The target was basic blue protein: MGQERGSAMIWLTLLLCFQSSFAATFMVGDASGWGFGVSNWPNGKSFKAGDVLEFKYNRPNHDVAVVDKEGYESCYVADDAQVFETGDDLITLQQGHNYFVCGFPAHCNNGMKIAVTAT

The starting minibinder was: QQQEYEQFAAQQQAAFLANLDQYTPQDQKAYAKNLEATFEYLFKRKLKKERRRAEAAGGAGGKKKQQ

This is the structural model for those sequences.
């Protein structure tokens, strides 16, 4: 690593990563975490493909199911849906529409669902 | 699977009762109203997790975990 090359490369790499390649991590629901009343949390935020959503909750009471638009609208968790249940789930956003619900009966219908668009 | 479900449901009910102080009266009522649906959901989720674990551990020839 050259003297001038090392310094310039470090700063250029950091700048480029900041502009386009670094993922941001968002705490779903902010301090309140994943729970009832979270459905408006995405409003006013900008998300990119590769960003990470963190879902924190009391493990026995909730989970996080990745669903399609129809599952989001109807609160249906298909048998093949990916479900996270650790109480601190980190899920990477895909480009386009991403939908997450709590799979516990009645929780999604009571507002425990979010829809996030990532560019 | 029926015997495993019955044991699982009993464990879930015991855990709820042990933590009643963490629920408001409204949450306790909602839990009781949705009891069987919740146990069925959680049991299906448990079986799905066990199936995925068995597939990851052994591929096509792997042993399925039965409990």

All structures and binding effects here are model predictions, so experiments might show something different.

## Mutant 1: Arg45→Tyr

On this prediction, Arg45→Tyr made binding much weaker. In the starting design, which served as the first template, Arg45 on the binder's second helix formed salt bridges with the target's Asp63 and Glu85 and lay against Val83 and Glu85. With tyrosine, the model could not place the binder reliably. Removing a positive charge from this acidic patch was the likely cause.

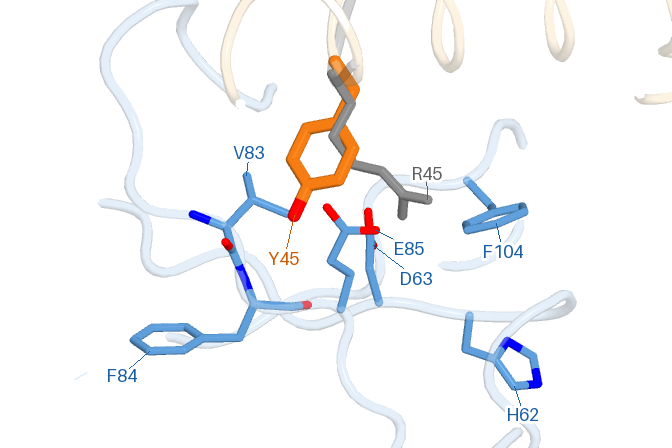
Arg45→Tyr laid onto the template's pose, with the old side chain gray, the new one orange and target residues, including Asp63, Val83 and Glu85, blue. The close-ups each come from a single predicted structure, whose polar contacts are dashed; some don't hold up in repeat predictions, and the text doesn't count them.

## Mutant 2: Tyr41→Ser and Arg52→Val

Together, Tyr41→Ser and Arg52→Val seemed to hurt predicted binding badly. Tyr41, on the second helix, had hydrogen-bonded to the target's Asp63 and packed against Asp63, Gly103, Phe104 and Pro105, whereas the binder's Arg52 only grazed target Asp80. No dependable bound structure emerged. The tyrosine was the more plausible loss, although the pair did not separate the effects.

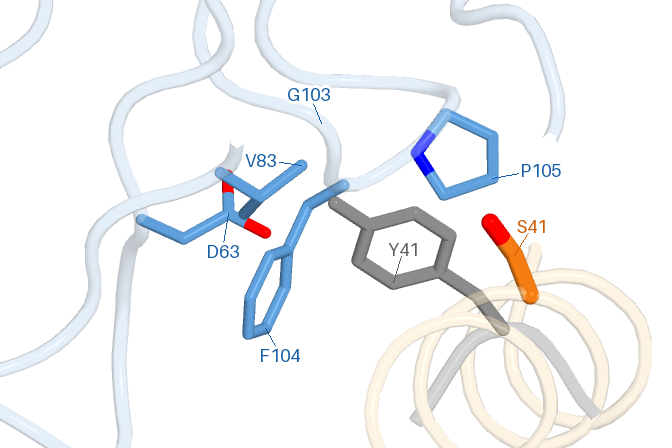
Tyr41→Ser beside target Asp63, Gly103, Phe104 and Pro105.

## Mutant 3: Ala30→Leu

The binder carrying Ala30→Leu far outperformed the template in modelled binding. Alanine, early in the second helix, had made no lasting contact. Leucine reached the target's Phe36 and His107, and the binder's Thr38 gained packing against target Pro105. The larger hydrophobic side chain probably covered ring surfaces that a methyl group could not reach. This mutant became the template.

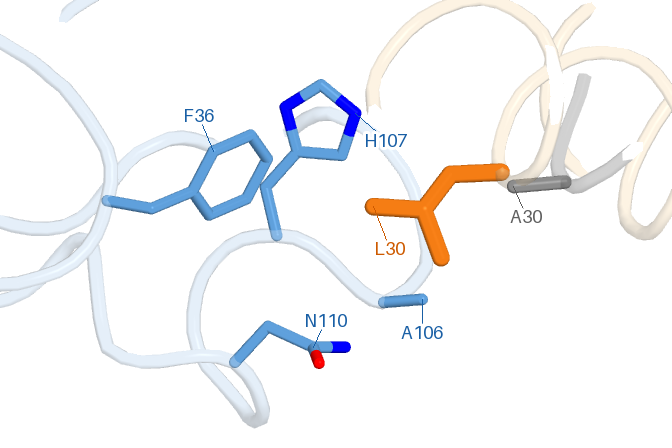
Ala30→Leu with target Phe36, Ala106, His107 and Asn110.

## Mutant 4: Tyr41→Leu

With Tyr41→Leu, computed affinity decreased sharply relative to the template. Leucine still touched the target's Phe104 but gave up the hydrogen bond to Asp63 and the rest of tyrosine's packing. The binder's Arg45 and Lys48 also lost contacts. Hydrophobicity alone apparently could not replace a flat ring tipped with a hydroxyl.

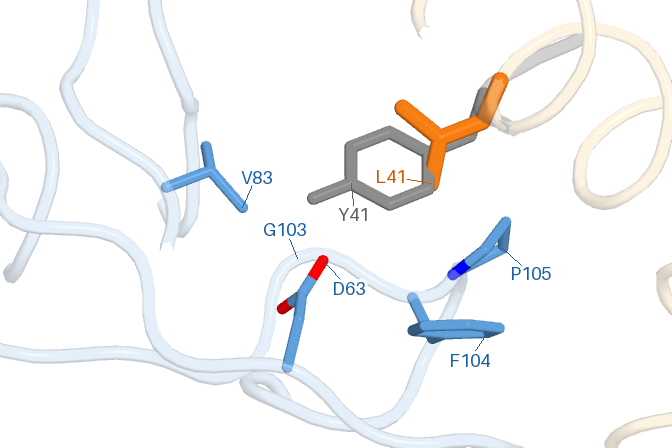
Tyr41→Leu near target Asp63, Phe104 and Pro105.

## Mutant 5: Lys33→Glu and Lys49→Arg

For Lys33→Glu with Lys49→Arg, both on the second helix, the model expected binding to rise. Position 33 had no persistent target contact before or after. Arg49 kept the salt bridge to the target's Glu85 without lysine's close approach to the like-charged target Arg59, and the binder's Leu30 added contact with target Asn110. Reduced repulsion may have helped, but neither mutation was tested alone. Both entered the template.

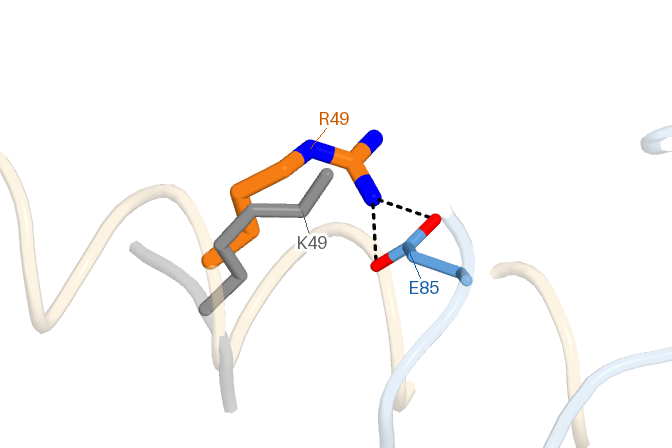
Lys49→Arg beside target Glu85.

## Mutant 6: Tyr41→Leu

On the updated template, Tyr41→Leu was predicted to make binding much weaker. Leucine merely brushed the target's Gly103, Phe104 and Pro105 and could not hydrogen-bond to Asp63. The binder's Arg45 lost its hold on target Glu85, and a new salt bridge from binder Lys44 to target Asp79 evidently did not compensate.

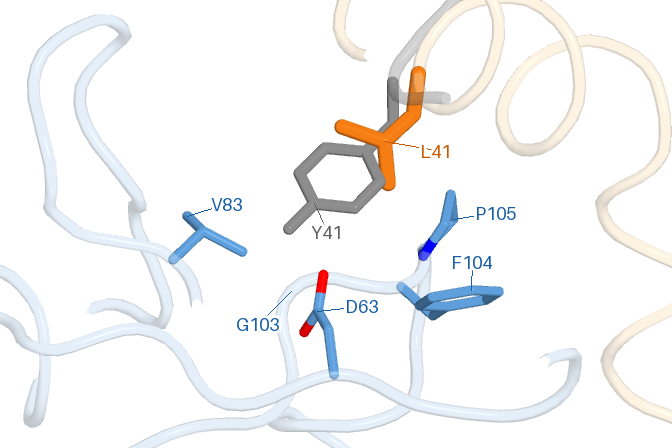
Tyr41→Leu with target Asp63, Gly103, Phe104 and Pro105.

## Mutant 7: Leu30→Ile and Ala60→Lys

Leu30→Ile with Ala60→Lys appeared to hurt modelled binding severely. Isoleucine retained the target's Phe36 and Asn110 but lost His107, while the binder's position 60 made no stable contact either way. Binder Asp27 also lost its hydrogen bond to target Asn61, and binder Asn34 and Thr38 came off target Pro105. Branching closer to the backbone may have spoiled the fit at position 30, though the added lysine could have contributed.

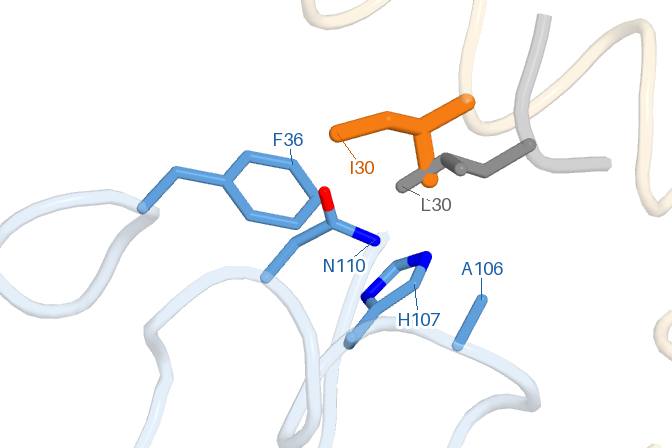
Leu30→Ile among target Phe36, Ala106, His107 and Asn110.

## Mutant 8: Thr38→Met

The binder carrying Thr38→Met underperformed the template in predicted binding. From the second helix, threonine and methionine alike rested against the target's Phe104 and Pro105, so the contacts did not explain the decline.

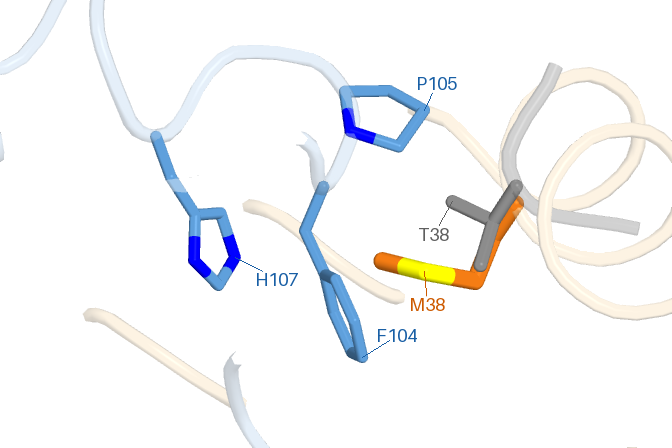
Thr38→Met near target Phe104, Pro105 and His107.

## Mutant 9: Asp27→Glu

With Asp27→Glu, computed affinity increased relative to the template. Aspartate, near the start of the second helix, had contacted only the target's Asn61. Glutamate hydrogen-bonded to Asn61 and His62 and packed against these and Phe36. Binder Leu30 also gained target Ala106, and binder Lys44 formed a salt bridge with target Asp79. Since the charge was unchanged, the extra methylene's reach probably mattered. The mutation was carried forward.

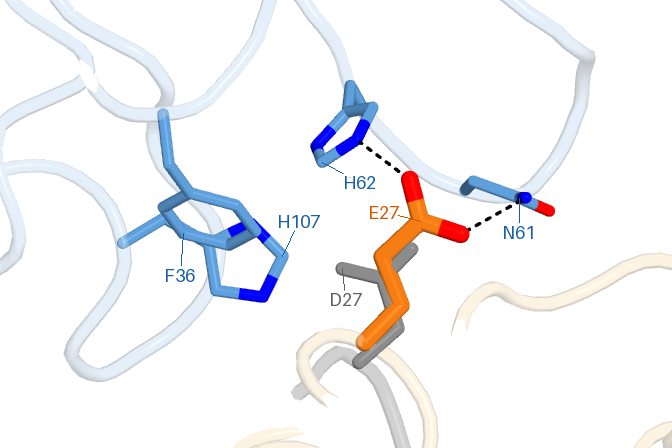
Asp27→Glu with target Phe36, Asn61 and His62.

## Mutant 10: Glu27→Asp and Lys48→Gln

For Glu27→Asp with Lys48→Gln, the model expected binding to fall. Aspartate surrendered the target's Phe36 and His62. Farther along the helix, Lys48 had hydrogen-bonded to the target backbone at Asp79 and Ala81, whereas glutamine held only Asp79. The binder's Arg45 also lost its salt bridge to target Asp63. Undoing the previous mutation could account for a decline, leaving glutamine's share uncertain.

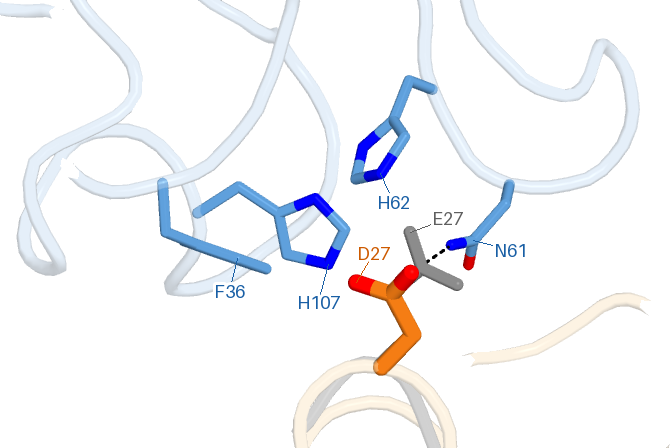
Glu27→Asp beside target Phe36, Asn61 and His62.

## Mutant 11: Tyr41→Gln and Lys48→His

In the prediction, Tyr41→Gln with Lys48→His made binding far weaker. Glutamine hydrogen-bonded to the target's Gly103 backbone and touched Pro105, but lost Asp63 and Phe104. Histidine kept none of lysine's bonds to the target backbone. The result fitted a need for tyrosine at 41, although both mutations removed contacts.

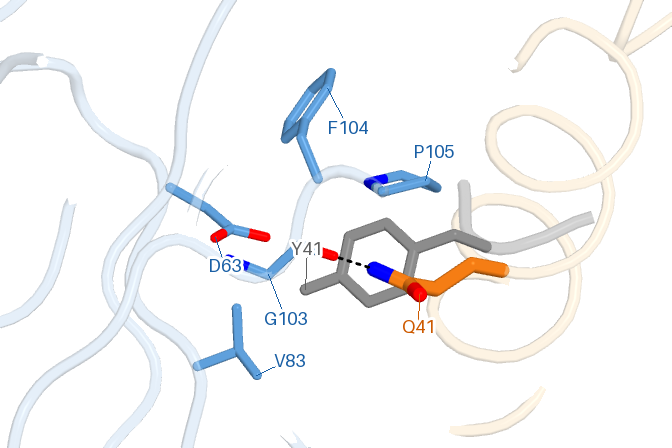
Tyr41→Gln near target Asp63, Gly103, Phe104 and Pro105.

## Mutant 12: Leu20→Ala and Gln26→Glu

Leu20→Ala with Gln26→Glu seemed to hurt computed binding. Position 20, on the first helix, had no regular target contact in either form, and position 26 stayed against the target's Phe36. The contacts offered no explanation; poorer packing within the binder and the added negative charge were both possible causes.

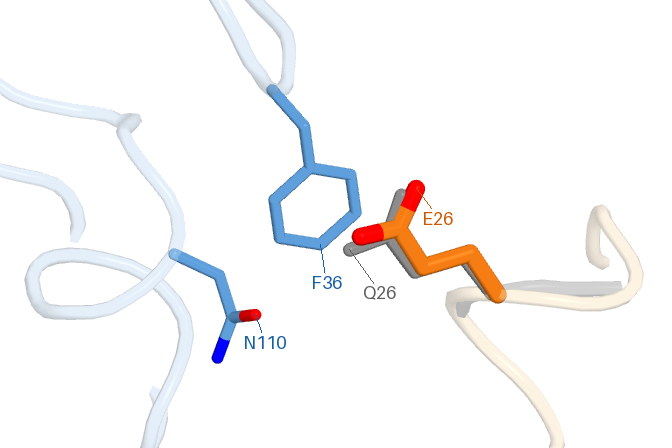
Gln26→Glu with target Phe36 and Asn110.

## Mutant 13: Arg45→Lys

The binder carrying Arg45→Lys roughly matched the template in predicted binding. Lysine preserved the salt bridges to the target's Asp63 and Glu85 while losing arginine's packing against Val83 and Glu85. Set beside Arg45→Tyr, this suggested that positive charge mattered more than bulk here. The template kept arginine.

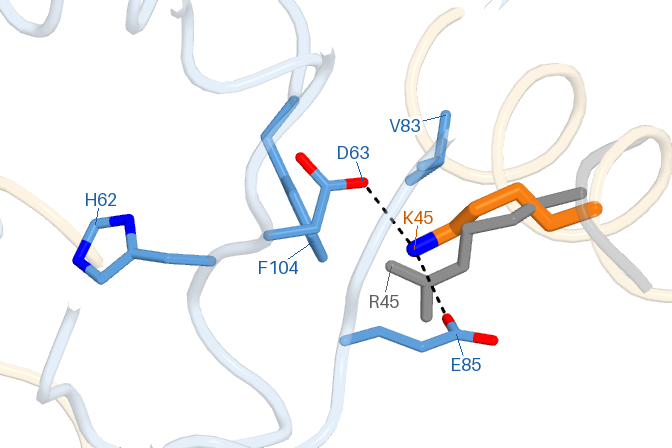
Arg45→Lys beside target Asp63, Val83 and Glu85.

## Mutant 14: Tyr23→Ile

With Tyr23→Ile, modelled affinity decreased relative to the template. Tyr23, in the loop between the binder's helices, had leaned on the target's Asn61, which isoleucine scarcely reached. Hydrogen bonds to Asn61 from the binder's Gln22 backbone and from Glu27 also disappeared, suggesting that the ring helped hold this region in place.

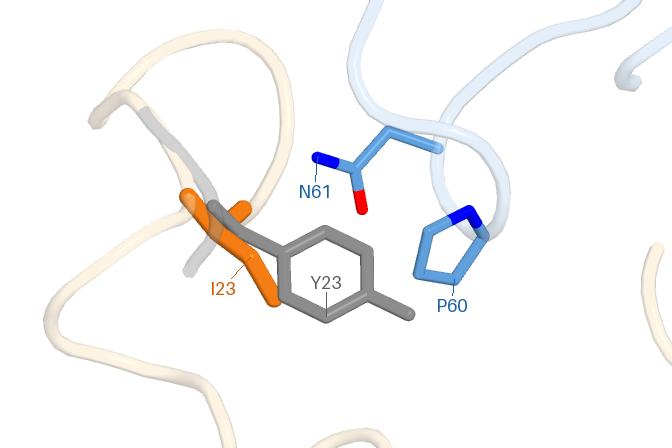
Tyr23→Ile near target Pro60 and Asn61.

## Mutant 15: Leu42→Met

For Leu42→Met, the model expected binding to hold about level. Either side chain reached from the second helix to the target's Phe104, so this spot appeared to accept a similar hydrophobic residue. The binder's Asn34 and Arg45 lost contacts, including the latter's salt bridge to target Asp63, without evident cost. Leucine stayed in the template.

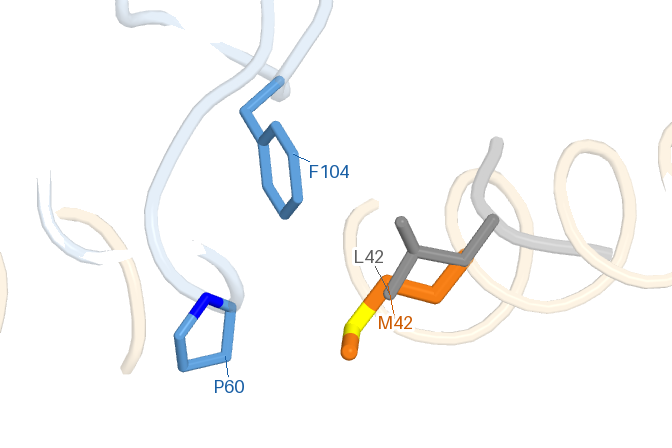
Leu42→Met with target Pro60 and Phe104.

## Mutant 16: Tyr23→Arg and Lys44→Arg

On this prediction, Tyr23→Arg with Lys44→Arg made binding weaker. Arg23 remained against the target's Asn61 and added a hydrogen bond to it, while position 44 lost its salt bridge to target Asp79. Either that loss or the missing aromatic ring could have outweighed the new bond.

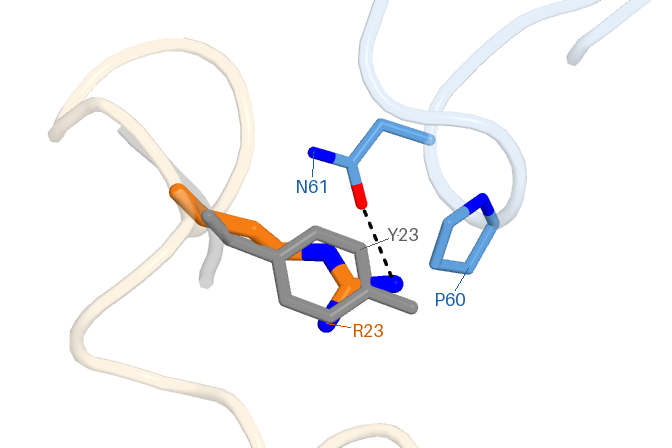
Tyr23→Arg beside target Pro60 and Asn61.

## Mutant 17: Tyr41→Arg

Tyr41→Arg appeared to hurt predicted binding greatly. Arginine could in principle have paired with the target's Asp63, but the model found no convincing arrangement of the complex. A flexible, charged chain was probably a poor substitute for the ring against target Gly103, Phe104 and Pro105.

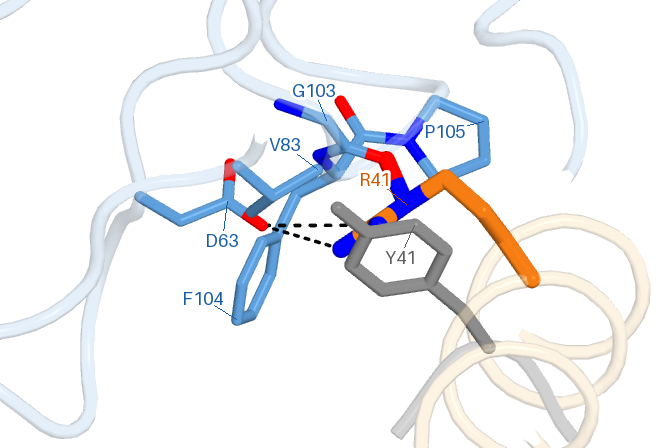
Tyr41→Arg with target Asp63, Gly103, Phe104 and Pro105.

## Mutant 18: Tyr41→Lys

With Tyr41→Lys, computed affinity dropped far below the template's. Lysine formed a salt bridge with the target's Asp63, hydrogen-bonded to the Gly103 backbone and touched Gly103 and Phe104, but lost Pro105. The binder's Lys44 and Lys48 also lost their links to target Asp79 and Ala81, respectively. New polar contacts apparently could not repay the loss of ring packing, perhaps because partly burying a charge is costly.

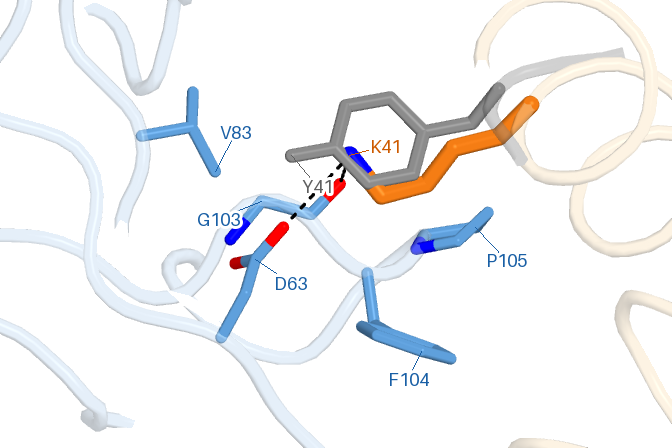
Tyr41→Lys near target Asp63, Gly103, Phe104 and Pro105.

## The design and its target

The best design was mutant 9, which carried Asp27→Glu, Ala30→Leu, Lys33→Glu and Lys49→Arg and was predicted to bind far better than the start.

Its sequence was: QQQEYEQFAAQQQAAFLANLDQYTPQEQKLYAENLEATFEYLFKRKLKRERRRAEAAGGAGGKKKQQ

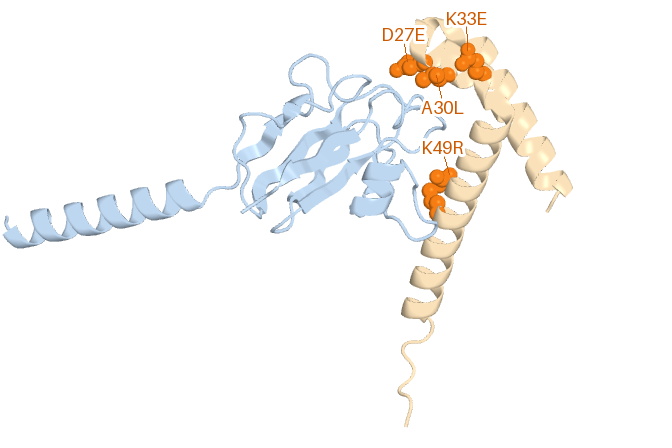
The whole final complex, with the target pale blue, the binder pale orange and side chains that differ from the start as orange spheres.

The predictions favored a binder whose second helix lay across the target's loops, anchored by Tyr41, with its ring against target Gly103, Phe104 and Pro105 and its hydroxyl at Asp63. They also favored leucine at binder position 30 against target Phe36 and His107, glutamate at 27 to reach target Asn61 and His62, and tyrosine at 23 beside target Asn61.

Facing the target's acidic residues, the preferred side chains were positive: arginine or lysine at binder position 45 and, on the less certain evidence of paired mutations, lysine at 44 and 48 and arginine at 49. Position 42 accepted leucine or methionine. The changes to avoid were, above all, replacing Tyr41 or removing the charge at 45, along with methionine at 38, isoleucine at 23 and probably isoleucine at 30.